# Designing a nanobody against the chemotaxis protein CheW

A lone arginine stood out at the binding site, the only positively charged side chain on a surface rich in glutamates and hydrophobic residues. That surface belonged to the target, the purine-binding chemotaxis protein CheW from Mesoaciditogaceae, and the binder was a 125-residue nanobody. Every structure and binding verdict here is a prediction drawn from a modeled interface, not a measurement.

Target sequence: MTVKAPEKPFEILGLIINDREYAVDIEMVELIVETPEIAKVPNSKDFLKGVMNLRGRIVPVVDTKKLTKSSGKESNPNSNIVITRIEDNEVGFLVDSVTEVMWVKPDEFDTTLKIDGSSYVKGVIMKGNRLLSFLDLAKIVKDEIDSNI

Starting nanobody: QVQLQESGGGLVQAGGSLRLSCAASGRNSVMLLNGWFRQAPGKEREFVAAITVSGTTTKYVDSVKGRFTISRDNSKNTVYLEMNSLKPEDTAVYYCGATREKYSDWDDAETYDYWGQGTQVTVSS

Predicted complex (target, then binder):
Amino acid sequence: MTVKAPEKPFEILGLIINDREYAVDIEMVELIVETPEIAKVPNSKDFLKGVMNLRGRIVPVVDTKKLTKSSGKESNPNSNIVITRIEDNEVGFLVDSVTEVMWVKPDEFDTTLKIDGSSYVKGVIMKGNRLLSFLDLAKIVKDEIDSNI
Amino acid sequence: QVQLQESGGGLVQAGGSLRLSCAASGRNSVMLLNGWFRQAPGKEREFVAAITVSGTTTKYVDSVKGRFTISRDNSKNTVYLEMNSLKPEDTAVYYCGATREKYSDWDDAETYDYWGQGTQVTVSS
């Protein structure tokens, strides 16, 4: 399936997952927290790290390392959860760190290039000497969270 | 660990202009909402302006609409307040606030988790 490249500049939040750079659409991001205690869910899929209590709301936490086909590198003890709202779903994404927000021009985004082969990568952002895999958070939520809830 | 530093304050004549800056530094210094507040002597801290991380949404207190512009440069992790047509009643210490959460209550200082030390703006007649 070919993903159409954006026609206008857009902004992303840079992430680190297993020493590789990823990007997500900043407009989906509601909150960034340092990783709290996460309650495991028995018999859940391995991409589901568990749930967290976010101000009285139970928020599922996705382990991005399971979805990005990254090598099983060491965990970052200072990891973050990026809380998103995608339609009516509030979902946290566990990442090793958050780096920066940047503008991405259309000619800096390539939908035909795949670095890590994950079906949840829309394409690659080429920013100077940096390559960032652009994650499709909406697809992750639709395929992995909504179908199970 | 996140630090906010205001700069750009000073003394200016009425009708003049100033540009305030709020630079964020430290690990995990990405903020989703930034705001400017001001506090005049003997008054409570007052909301001035707010901007989301993408810059697509801004809000202003009525008394500064049309005169002040909030903006941001994410490549420098810095938020600006351009103040034009300054009046003596704009005299205050200006504080930048930030949070890693989007809020519908942009004008509520309790929404902001991180604060700078403030920069003095004095507008003479």
């Amino acid at each position: 399936m070919t993903v159409k490249a954006p026609e206008k500049p857009f902004e992303i939040l840079g992430l680190i997952i297993n020493d590789r750079e990823y990007a997500v659409d900043i407009e989906m991001v509601e909150l960034i927290v340092e990783t709290p205690e996460i309650a495991k869910v028995p018999n859940s899929k391995d991409f589901l790290k568990g749930v967290m209590n976010l101000r009285g709301r139970i928020v599922p936490v996705v382990d991005t390392k399971k979805l990005t086909k990254s090598s099983g590198k060491e965990s970052n003890p200072n990891s973050n959860i990026v809380i998103t709202r995608i339609e009516d779903n509030e979902v946290g994404f566990l990442v090793d760190s958050v780096t920066e927000v940047m503008w991405v021009k259309p000619d800096e985004f390539d939908t035909t290039l795949k670095i890590d082969g994950s079906s949840y990568v829309k394409g690659v952002i080429m920013k100077g000497n940096r390559l960032l895999s652009f994650l499709d958070l909406a697809k992750i939520v639709k395929d992995e969270i909504d179908s199970n809830i | 660990q996140v630090q906010l530093q205001e700069s750009g304050g000073g003394l200016v004549q009425a009708g003049g202009s100033l540009r305030l800056s709020c630079a964020a530094s430290g690990r995990n210094s990405v903020m989703l909402l930034n705001g400017w507040f001001r506090q005049a002597p003997g008054k409570e801290r007052e909301f001035v302006a707010a901007i989301t991380v993408s810059g697509t949404t801004t809000k202003y207190v009525d008394s500064v609409k049309g005169r002040f512009t909030i903006s941001r440069d994410n490549s420098k992790n810095t938020v600006y307040l351009e103040m034009n047509s300054l009046k003596p009643e704009d005299t205050a210490v200006y504080y930048c606030g930030a949070t890693r959460e989007k809020y519908s209550d942009w004008d509520d200082a309790e929404t902001y988790d991180y604060w700078g030390q403030g920069t003095q703006v004095t507008v003479s007649s």

Numbering runs sequentially along each chain and follows no antibody scheme. At the start, all three binding loops met the target. In CDR1, Val30 lay against target Leu13, Val98 and Glu100, while Leu32 covered the target's stretch from Val29 to Ile32. In CDR2, Val53 touched target Ile26 and Val101. CDR3 paired its backbone with target Glu30 and Ile32 and reached the lone arginine, Arg55.

A script chose the edits, all in the binder, and each variant was built on the running best and compared with it.

## 1. Leu32→Glu and Ser54→Ala

The predicted binding verdict for Leu32→Glu and Ser54→Ala in the binder: greatly worsened. Leu32 had rested against target Val29, Glu30, Leu31 and Ile32, and Ser54 in CDR2 had hydrogen-bonded to target Glu27. The variant could not be placed reliably, so its contacts were unknown. A carboxylate plausibly suited that greasy, acidic patch poorly, but alanine also removed a hydroxyl, and either edit could have been responsible. The starting design stayed the running best.

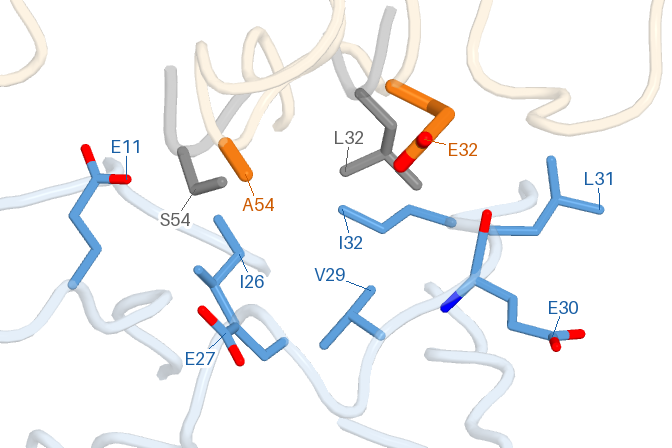
Leu32→Glu and Ser54→Ala, with old side chains in gray, new ones in orange and target residues, including Glu27, Val29, Leu31 and Ile32, in blue. Throughout, dashed lines are the polar contacts of just the one model drawn; the text follows the consensus of the predictions, so the two can differ.

## 2. Leu32→Tyr and Glu101→Ser

The variant with Leu32→Tyr and Glu101→Ser was predicted to lose much of its affinity. Glu101 in CDR3 had touched target Leu31 and formed a salt bridge with target Arg55. No dependable complex emerged. Serine lacks the charge for that bridge, and tyrosine may have been too bulky for leucine's place. Both edits were dropped.

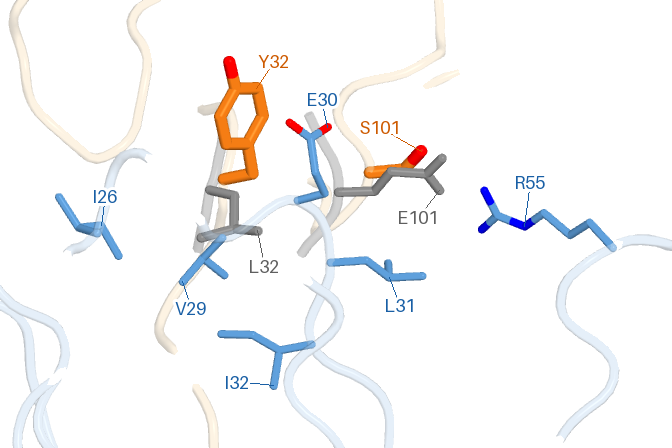
Leu32→Tyr and Glu101→Ser, overlaid on the earlier design's pose, near target Val29, Leu31, Ile32 and Arg55.

## 3. Thr56→Lys and Ser104→Ala

Modeled binding with Thr56→Lys and Ser104→Ala improved. Thr56 in CDR2 had only grazed target Glu27, whereas the longer, positive lysine lay along it and formed a salt bridge. Position 104 in CDR3 had no lasting contact before or after, so the bridge was the likelier cause. Although binder Val30 lost touch with target Val98, this variant became the running best.

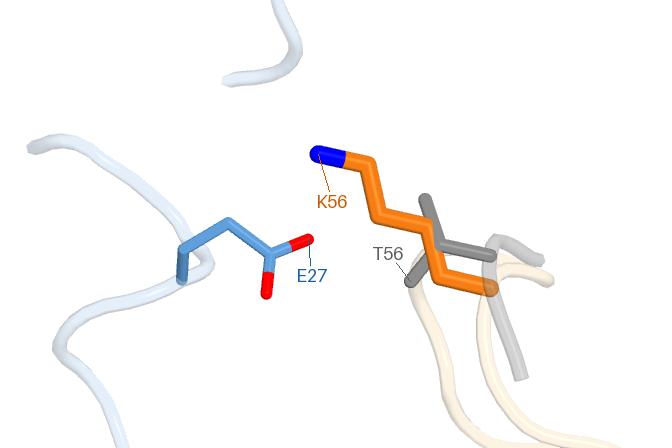
Thr56→Lys beside target Glu27.

## 4. Ser54→Thr and Glu101→Asp

The computed verdict on Ser54→Thr and Glu101→Asp was improved binding. With threonine's extra methyl group, position 54 traded its hydrogen bond to target Glu27 for contact with target Ile26. Asp101, though shorter than glutamate, still touched target Leu31 and bridged to target Arg55.

Elsewhere, binder Val30 regained target Val98, and binder Leu32 drew away from target Glu30. Better hydrophobic fit may have helped, but neither edit was tested alone. Both were carried forward.

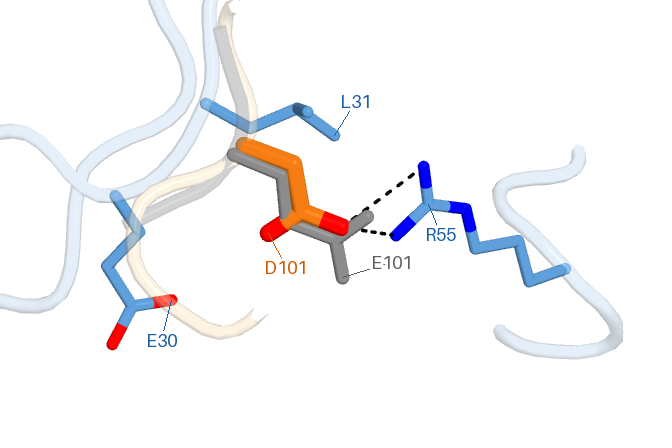
Glu101→Asp with target Glu30, Leu31 and Arg55.

## 5. Arg27→Lys and Leu32→Gln

With Arg27→Lys and Leu32→Gln, the binder was expected to bind far less tightly. Arg27 in CDR1 had merely brushed target Ser97, while Leu32 had sat against target Val29, Leu31 and Ile32. The new arrangement was too uncertain to read. Because the first edit preserved charge at a marginal position, suspicion fell on the polar amide facing a hydrophobic patch. Neither edit was kept.

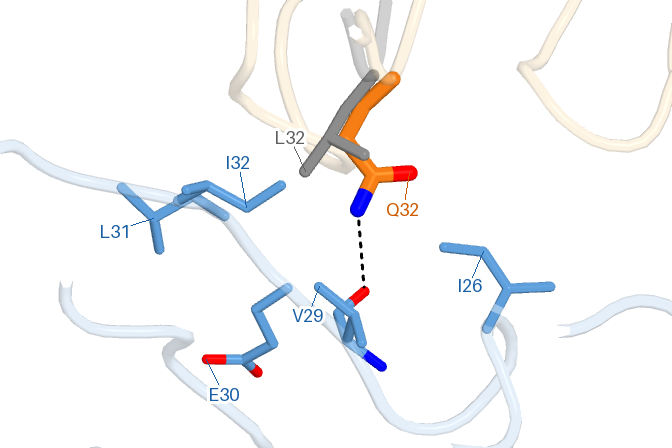
Leu32→Gln among target Ile26, Val29, Glu30, Leu31 and Ile32.

## 6. Asn28→His and Val30→Phe

The predicted binding verdict for Asn28→His and Val30→Phe, both in CDR1: greatly worsened. Asn28 had touched target Val98 and hydrogen-bonded to its backbone, but histidine only leaned on target Ser97. Phe30 retained target Leu13 and Glu100 while exchanging Val98 for Val101.

Binder Thr54 also lost target Ile26, and binder Lys102 gained contact with target Val29. The larger rings may have shifted the loops away from a snug fit. The running best was unchanged.

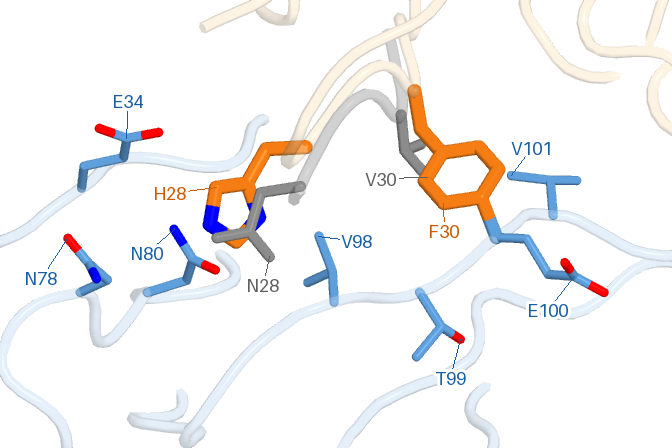
Val30→Phe and Asn28→His near target Asn80, Val98, Glu100 and Val101.

## 7. Lys102→Arg and Trp106→Ser

The variant with Lys102→Arg and Trp106→Ser, both in CDR3, was predicted to gain affinity. Lys102 had hydrogen-bonded to the backbone of target Glu27 and Val29. Arginine bonded to the backbone of target Ile26 and Val29, added a salt bridge with Glu27, and preserved the contact and backbone pairing with Glu30.

Its guanidinium group can donate hydrogen bonds in several directions, which probably explained the gain, since position 106 made no persistent contact in either form. Both edits entered the running best.

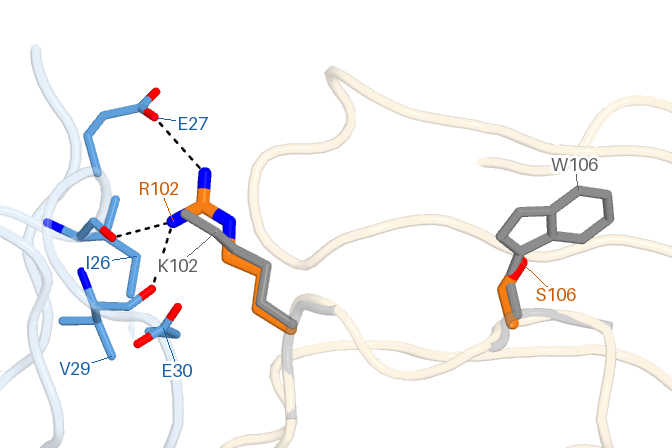
Lys102→Arg and Trp106→Ser, with target Ile26, Glu27, Val29 and Glu30.

## 8. Asn28→Val and Val53→Leu

Modeled binding with Asn28→Val and Val53→Leu worsened sharply. In the running best, Asn28 only skimmed target Asn80, Ser97 and Val98, and Val53 rested on target Ile26. The variant had no trustworthy bound structure. Leucine may have crowded CDR2, or valine may have suited the polar surroundings of position 28 poorly. Both edits were discarded.

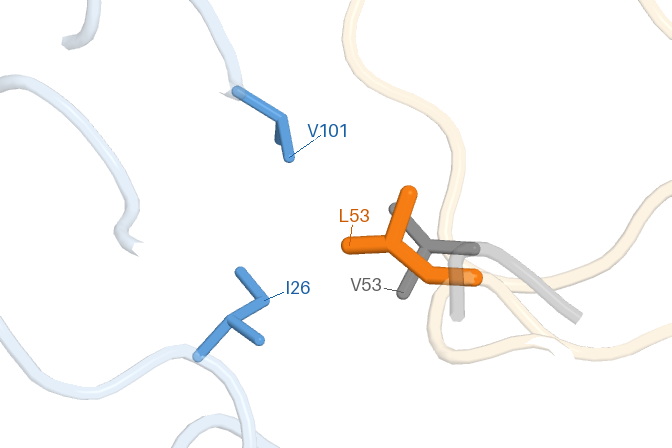
Val53→Leu beside target Ile26 and Val101.

## 9. Glu110→Ser and Thr111→Gly

The computed verdict on Glu110→Ser and Thr111→Gly was essentially unchanged binding. Neither CDR3 position held onto the target before or after, which fit the small effect of removing a charge and a side chain there. The edits were not carried forward.

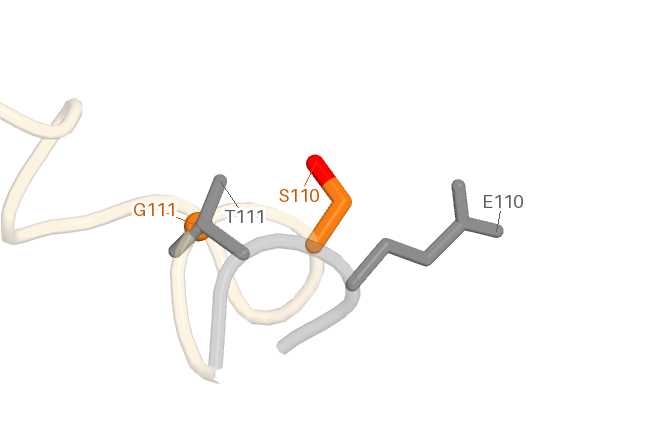
Glu110→Ser and Thr111→Gly, with no target residue near enough to draw.

## 10. Asn28→Ile, Arg100→Pro and Arg102→Tyr

With Asn28→Ile, Arg100→Pro and Arg102→Tyr, the binder was expected to bind far less tightly. Asn28 had made only glancing contacts, but Arg100 in CDR3 had lain against target Ile32, paired backbones with it and hydrogen-bonded to target Asn80.

No reliable placement was found. Proline lacks a backbone NH and could have disrupted the pairing, while tyrosine could not reproduce the salt bridge from Arg102 to target Glu27. These effects could not be separated, and the running best stood.

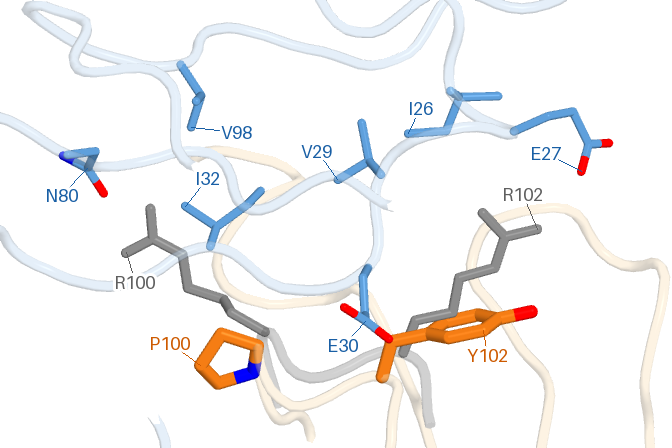
Arg102→Tyr and Arg100→Pro, overlaid on the earlier design's pose, near target Glu27, Glu30, Ile32 and Asn80.

## 11. Thr58→Ile and Ala109→Pro

The predicted binding verdict for Thr58→Ile and Ala109→Pro: about steady. Position 58 in CDR2 and position 109 in CDR3 lacked sustained target contact in both designs. Proline was apparently tolerated where the backbone did not pair with the target. The variant was set aside.

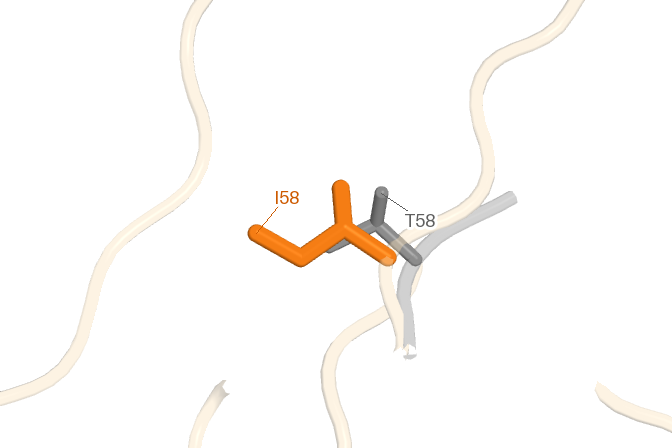
Thr58→Ile, with no target residue within drawing range.

## 12. Ala109→Pro and Thr111→Gly

The variant with Ala109→Pro and Thr111→Gly was predicted to keep roughly the affinity of the running best. Neither the old nor the new residues engaged the target consistently, again suggesting that this end of CDR3 contributed little. Neither edit was adopted.

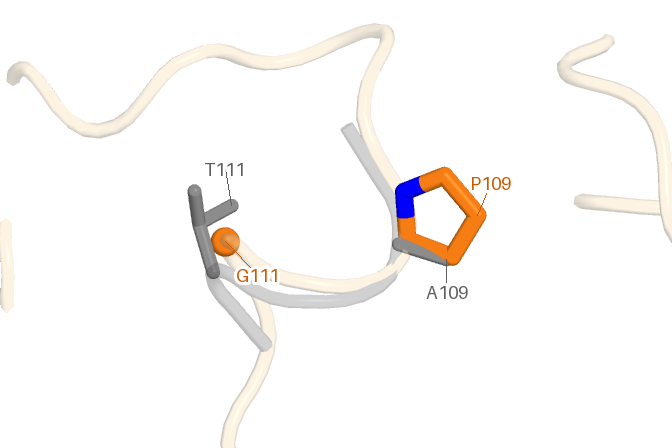
Ala109→Pro and Thr111→Gly, with no target residue close enough to appear.

## 13. Val30→His and Arg102→Leu

Modeled binding with Val30→His and Arg102→Leu worsened greatly. Val30 had nestled against target Leu13, Val98 and Glu100, and Arg102 had linked target Glu27 with the neighboring backbone. The variant's contacts could not be established. Histidine brought bulk and polarity to a partly hydrophobic spot, and leucine lacked arginine's charge and side-chain hydrogen bonds, so either could have done the damage. Both were rejected.

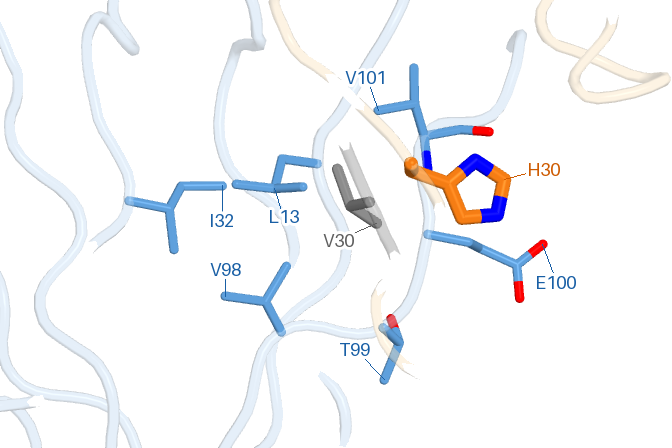
Val30→His near target Leu13, Val98, Glu100 and Val101.

## 14. Asn28→Asp, Asn34→Thr and Thr58→Ile

The computed verdict on Asn28→Asp, Asn34→Thr and Thr58→Ile was improved binding. Where Asn28 had hardly made contact, aspartate settled against target Ser97 and Val98 and hydrogen-bonded to target Asn80 and the Val98 backbone. Binder Arg72, in the framework, gained a salt bridge with target Glu11, and binder Arg102 fitted more closely against target Glu27.

Positions 34, in CDR1, and 58 remained without stable contacts. Aspartate, a compact hydrogen-bond acceptor, was thus the likeliest contributor, though indirect help from the others was possible. All three edits were kept.

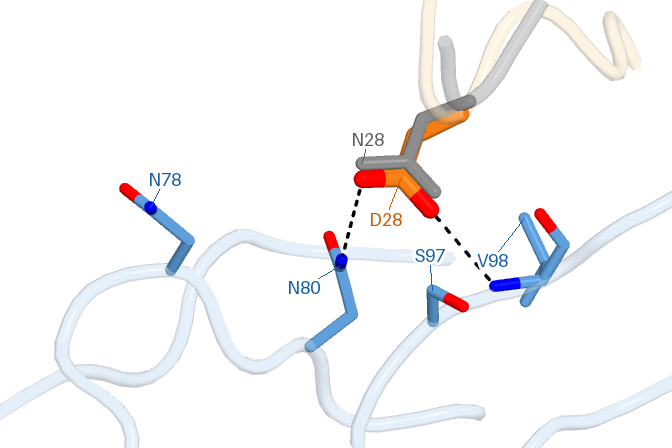
Asn28→Asp with target Asn78, Asn80, Ser97 and Val98.

## 15. Asp28→Glu and Arg100→Lys

With Asp28→Glu and Arg100→Lys, the binder was expected to bind about as tightly. Glu28 no longer lay against target Val98 but still bonded to its backbone and touched target Ser97. Lys100 preserved the contact and backbone pairing with target Ile32. Both positions lost their hydrogen bonds to target Asn80, suggesting that those were dispensable. The running best was retained.

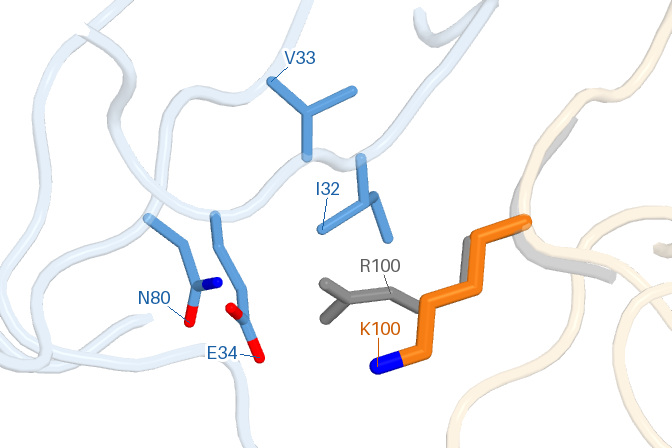
Arg100→Lys near target Ile32, Val33, Glu34 and Asn80.

## The resulting design

Variant 14 was the best overall and was predicted to bind far better than the start. It carried Asn28→Asp, Asn34→Thr, Ser54→Thr, Thr56→Lys, Thr58→Ile, Glu101→Asp, Lys102→Arg, Ser104→Ala and Trp106→Ser.

Final sequence: QVQLQESGGGLVQAGGSLRLSCAASGRDSVMLLTGWFRQAPGKEREFVAAITVTGKTIKYVDSVKGRFTISRDNSKNTVYLEMNSLKPEDTAVYYCGATRDRYADSDDAETYDYWGQGTQVTVSS

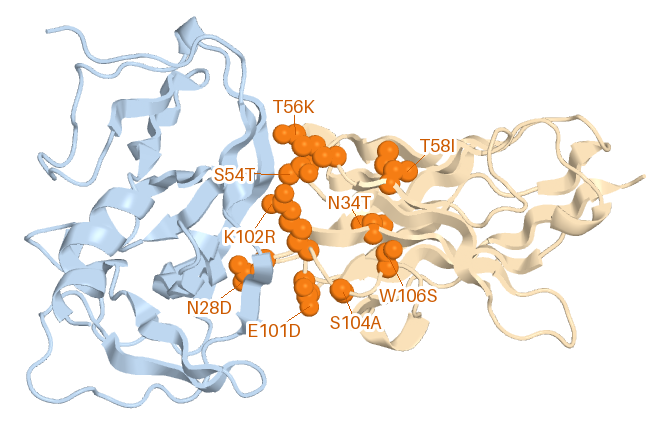
The whole final complex, with the target in pale blue, the binder in pale orange and side chains that differ from the start as orange spheres.

## What this target wants from a binder

The predictions favored modest aliphatic side chains against the hydrophobic patches: binder Val30 on target Leu13 and Val98, Leu32 on target Val29, Leu31 and Ile32, and Val53, helped by Thr54, on target Ile26.

Around these, they favored matched charges. Binder Lys56 and Arg102 converged on target Glu27, framework Arg72 and Asn74 met target Glu11, and an acid at position 101 faced target Arg55. An acid also suited binder position 28, beside the backbone of target Val98. Binder positions 100 and 102 paired backbones with target Ile32 and Glu30, with arginine or lysine acceptable at 100.

The predictions disfavored variants with polar or aromatic residues at binder position 32, rings at 30, leucine at 53, histidine or hydrophobic residues at 28, proline at 100, or no charge at 101 or 102. Because these edits always came in combination, each warning remains an inference. Binder positions 109 to 111 appeared tolerant of change but offered no predicted gain.